# Designing a nanobody against a Paenibacillus PqqD family protein

Target sequence: MMYKLNARDFGWNKIDEDFVVFTMTDEKYHVFNETAKDLFEFIHVHEGCSIDDINNYFKQNYEIENQEQLSQDIKILLEQMQQIGMLYEIS

Starting nanobody, numbered sequentially like the target: QVQLVESGGGSVQAGGSLRLSCAASGSTTRLYNYGWFRQAPGKEREGVAALQSIASIRYYADSVKGRFTVSLDNAKNTVYLQMNSLKPEDTALYYCAADTNPLVNAFYPSTMEYWGQGTQVTVSA

Every structure and outcome here is a computed prediction, not a laboratory measurement.

## Round 1

Are L103I and V104P, in the binder's CDR3, predicted to mature affinity?

Result: No, they erode it sharply, and no reliable binding pose emerges. In the reference (the best design so far), L103 nestles among target F32, A36, L77, Q80, M81 and I84, and both positions hydrogen-bond to target N33 through the backbone. Proline lacks a backbone NH and isoleucine branches earlier, so either could disturb this fit.

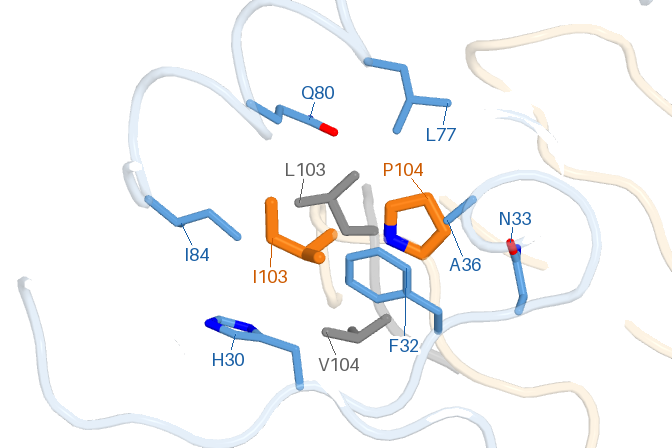
L103I and V104P near target F32, N33 and L77, with old side chains gray, new ones orange and target residues blue. These views use one predicted model apiece and draw its polar contacts as dashes; the discussion ignores those that don't recur across predictions.

## Round 2

How is predicted binding affected by Y32F in CDR1 and I57R in CDR2?

Result: Positively, and both are kept. Binder F32 touches target I76 as the tyrosine did. Where I57 only grazed target T35, R57 forms a salt bridge with target E34 and a hydrogen bond with Y62, the likelier source of the gain.

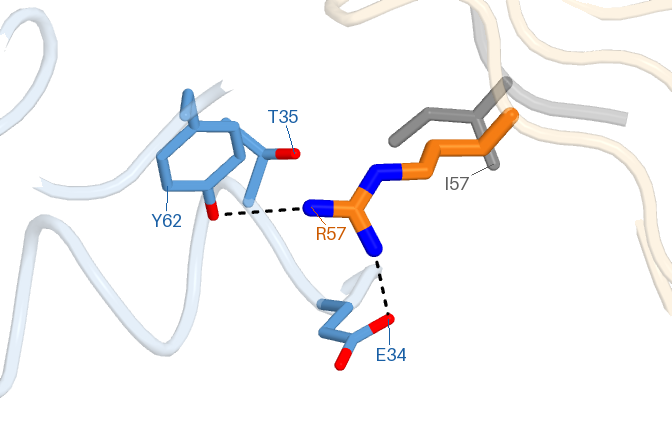
I57R with target E34, T35 and Y62.

## Round 3

Is the variant with I54V and A55G, in CDR2, predicted to outperform the reference?

Result: No, it underperforms. V54 retains contact with target T35, D73 and L77, but G55 gives up alanine's packing against T35 and Y62. Shrinking both side chains probably loosens the fit, despite new hydrogen bonds to target T35 and N33.

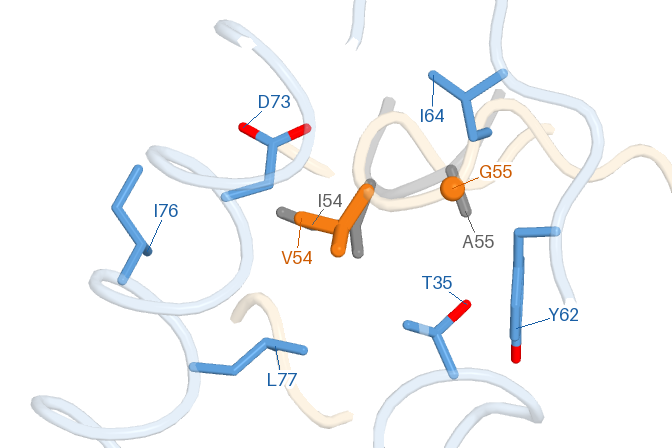
I54V and A55G near target T35, Y62 and D73.

## Round 4

What is the expected affinity change with I54Q and R57Y?

Result: A large decrease, with no dependable pose. Glutamine brings a polar group to the site beside target L77, while tyrosine cannot make the salt bridge to E34. Either could be responsible.

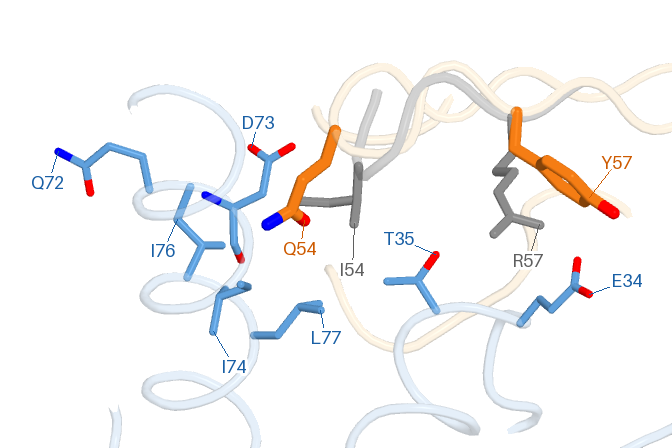
R57Y and I54Q laid onto the earlier design's pose, near target E34, T35 and L77.

## Round 5

How should I54V with L103G bind relative to the reference?

Result: Likely far worse, and the binder cannot be placed with confidence. Glycine removes the whole side chain that filled the largely hydrophobic pocket around target F32, A36 and M81, probably a greater loss than valine's missing carbon.

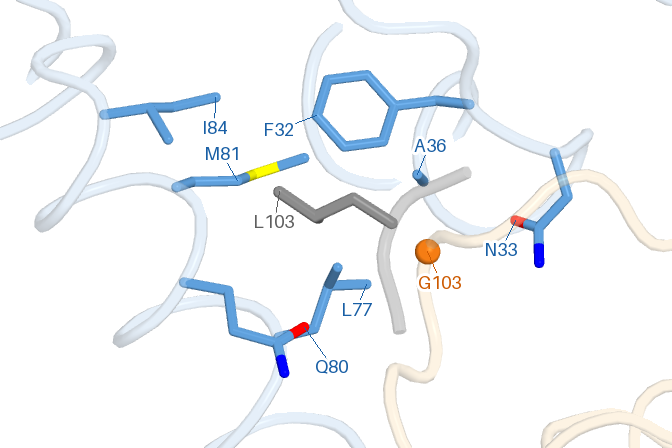
L103G with target F32, A36, L77 and M81.

## Round 6

How do S53P in CDR2 and Y108G in CDR3 rate for predicted binding?

Result: Harmful, most likely. S53 hardly reached the target, but Y108 hydrogen-bonded to target D18 and lay against V31. Neither new residue holds a contact, and a new salt bridge from binder R30 to target D73 apparently cannot compensate.

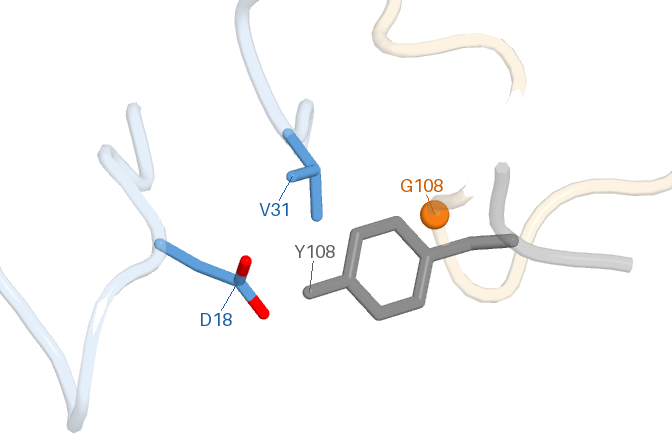
Y108G with target D18 and V31.

## Round 7

Would R57F with V104I be expected to mature affinity?

Result: No, it erodes affinity greatly. I104 preserves the backbone bond to target N33. F57 rests against target E34, T35 and Y62 but loses arginine's salt bridge and hydrogen bond, suggesting that packing is a poor substitute here.

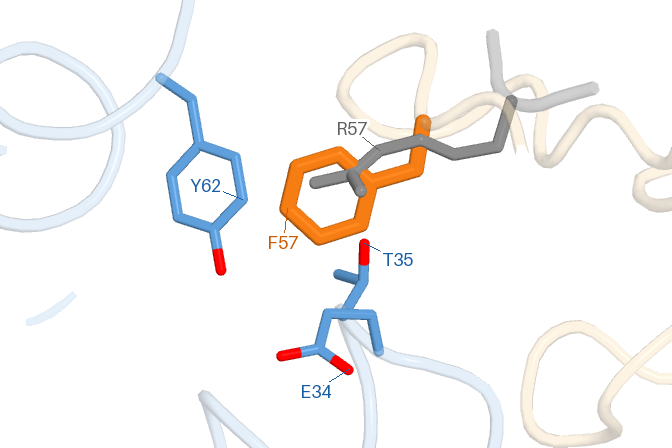
R57F with target E34, T35 and Y62.

## Round 8

How does A55L affect predicted binding?

Result: Positively, and it joins the reference. Alanine touched target T35 and Y62, while leucine also reaches F58 and D73 and makes a backbone hydrogen bond to D73. This lone replacement earns the credit, probably by filling space beside the aromatic rings.

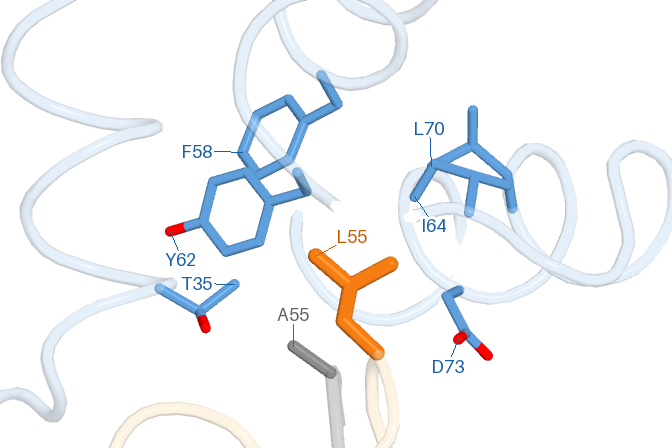
A55L with target T35, F58, Y62 and D73.

## Round 9

Do S53G and L55M outperform the reference in predicted binding?

Result: No, the designs perform alike, so the reference stands. Position 53 remains peripheral. M55 loses packing with target T35, F58 and D73 but keeps Y62 and reaches L70, so another long hydrophobic side chain seems acceptable.

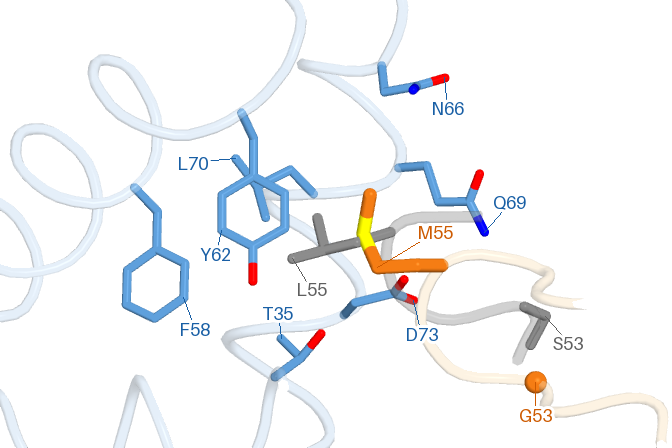
L55M and S53G near target F58, Y62 and L70.

## Round 10

What affinity change is expected from Q52H in CDR2 together with L103S?

Result: A steep decrease. H52 loses glutamine's hydrogen bond to target N33. S103 keeps its backbone pairing with N33 and touches target F32, but no longer reaches A36, Q80 or M81, presumably leaving the pocket underfilled.

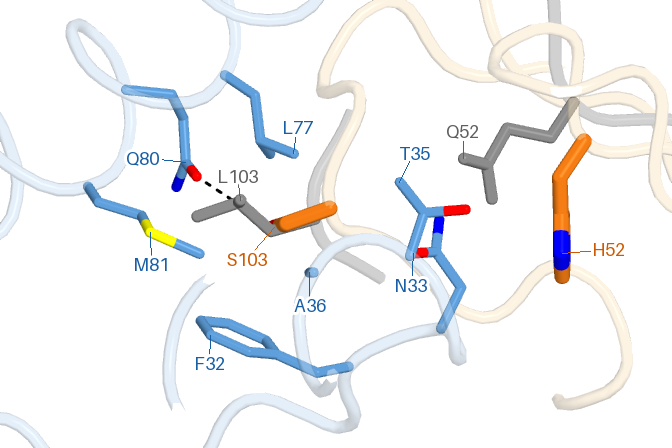
L103S and Q52H near target F32, N33, A36 and M81.

## Round 11

What binding outcome is expected for V104D and Y108R?

Result: Likely improved, and both carry forward. D104 maintains the backbone bond to target N33. R108 exchanges tyrosine's hydrogen bond to target D18 for a salt bridge, giving up contact with V31. Charge pairing plausibly explains the gain, though D104 may contribute.

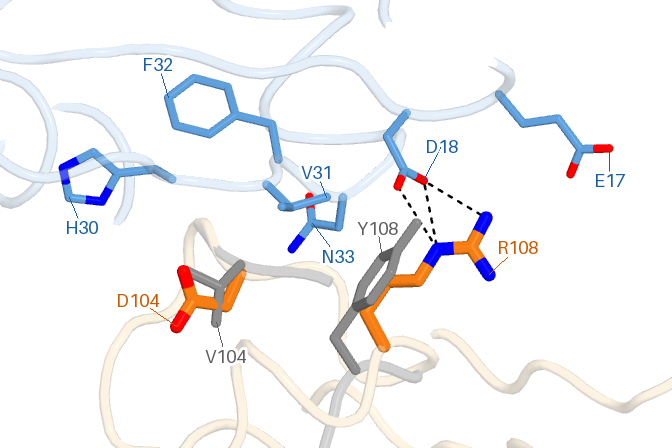
Y108R and V104D near target D18, V31 and N33.

## Round 12

How should L55P with R108G be rated for predicted binding?

Result: Very harmful, most likely. L55 touched target T35, F58, Y62, L70 and D73, whereas proline retains only T35 and loses the backbone bond to D73. G108 also abandons the salt bridge to target D18, so two anchors appear to weaken together.

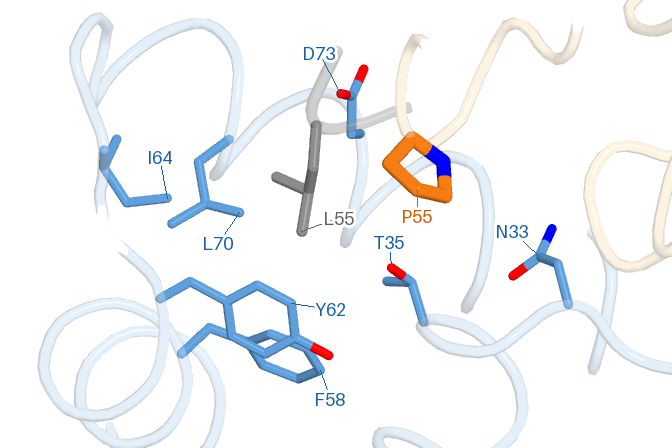
L55P with target T35, F58, Y62 and D73.

## Round 13

Is T111R, in CDR3, predicted to mature affinity?

Result: No, affinity stays flat, and threonine remains. Both side chains lean against target V31, and the added charge finds no partner.

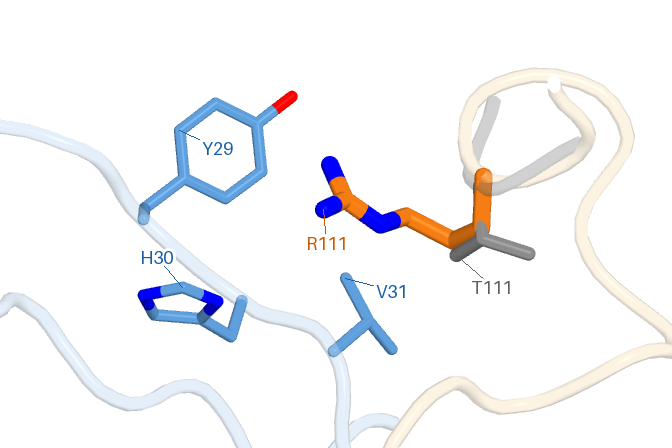
T111R with target Y29, H30 and V31.

## Round 14

How is modelled binding affected by L103S and N105Y?

Result: Very negatively, with no trustworthy pose. Serine again replaces the pocket-filling leucine. N105 paired its backbone with target V31 and touched N33, an arrangement that bulky tyrosine might also upset.

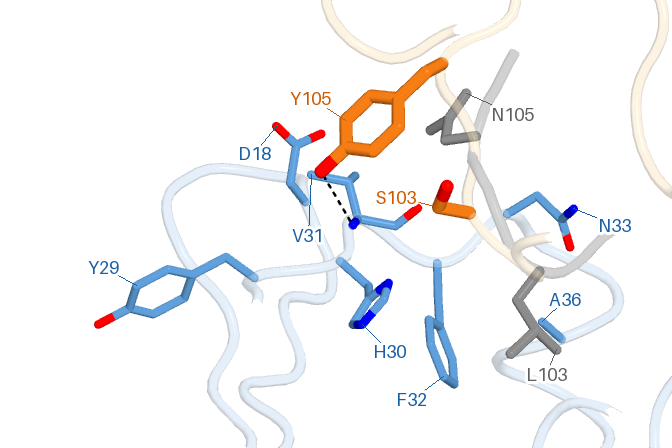
L103S and N105Y near target V31, F32 and N33.

## Round 15

Should R30G in CDR1 with S53L outperform the reference at binding?

Result: Yes, it is predicted to, and it becomes the reference. Position 30 makes no lasting target contact before or after, and L53 merely brushes target D73, as serine did. The contacts do not explain this gain.

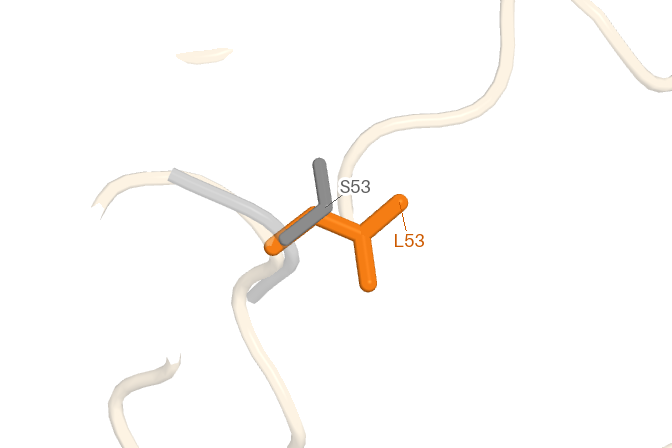
S53L, with no target residue close enough to be drawn.

## Round 16

What is the expected affinity change for L103F with N105S?

Result: A large decrease. S105 keeps the backbone pairing with target V31 but stops touching N33. F103 gains target H30 and I84 while losing A36 and M81, suggesting that the ring cannot sit where leucine does.

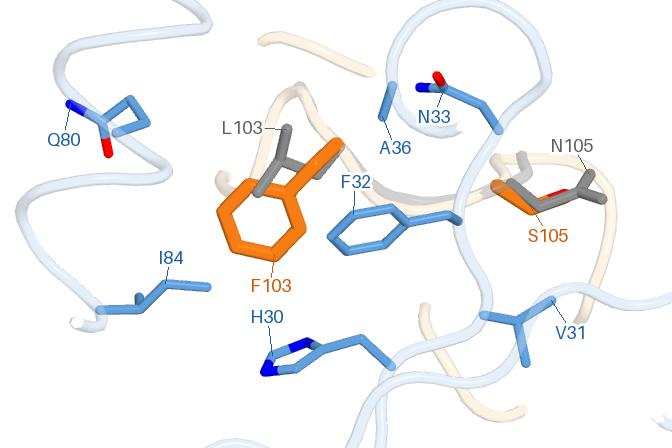
L103F and N105S near target H30, F32, A36 and I84.

## Round 17

How are L55V and the CDR3 replacement N101Y expected to bind relative to the reference?

Result: Likely much worse. V55 keeps target T35 and the backbone bond to D73 but falls short of F58, Y62 and L70. N101 touched only target Q80, and tyrosine adds K28 and H30, apparently without making up the loss.

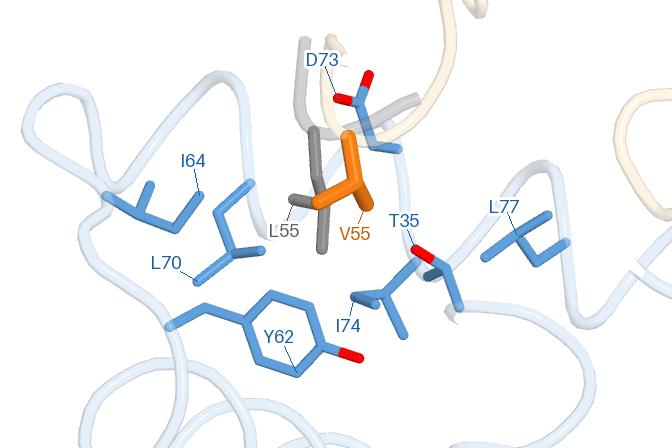
L55V with target T35, Y62, L70 and D73.

## Round 18

How do I54V and N101S rate for predicted binding?

Result: Harmful, most likely. V54 touches target D73, I76 and L77 just as isoleucine does, while S101 draws away from Q80. Either shortening could loosen the fit.

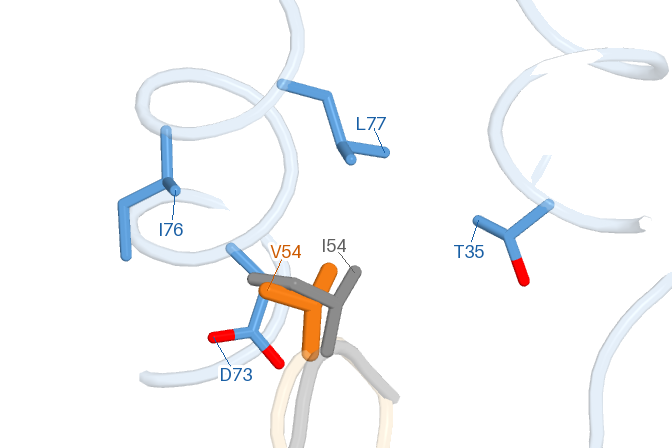
I54V with target D73, I76 and L77.

## What this target wants

The best design comes from round 15 and is predicted to bind far better than the start, with a confidently modelled interface. It carries R30G, Y32F, S53L, A55L, I57R, V104D and Y108R.

Final sequence: QVQLVESGGGSVQAGGSLRLSCAASGSTTGLFNYGWFRQAPGKEREGVAALQLILSRRYYADSVKGRFTVSLDNAKNTVYLQMNSLKPEDTALYYCAADTNPLDNAFRPSTMEYWGQGTQVTVSA

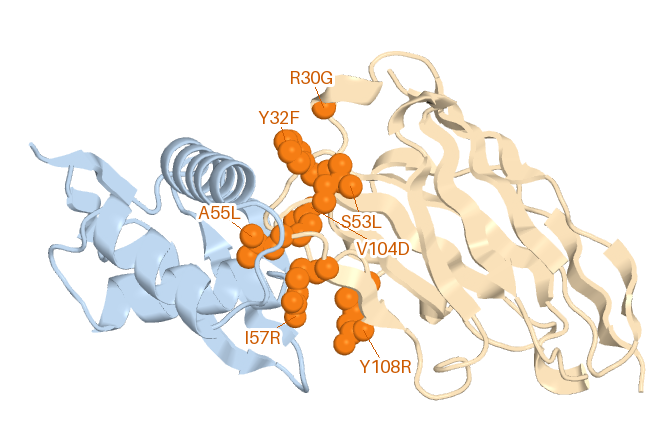
The final complex, with the target pale blue, the binder pale orange and side chains that differ from the start as orange spheres.

The predictions favor leucine at binder position 103, filling the pocket of target F32, A36, Q80 and M81, while the backbone of binder residues 102 to 105 bonds to target N33 and V31. Smaller, beta-branched and aromatic replacements at 103 all fare badly, though each comes with a second change.

In CDR2, they favor a long hydrophobic side chain at 55, leucine or methionine, reaching target Y62 and L70. Isoleucine is the preferred residue at 54, against target I76 and L77, since every variant with valine or glutamine there falls behind.

Arginine is favored at binder positions 108 and 57. R108 pairs with target D18. R57 pairs with target E34 when introduced, although only its contact with Y62 persists in the final model. The predictions argue against glycine at 108, aromatics at 57, and glycine, proline or valine at 55, with the caution that these too appear only in paired replacements.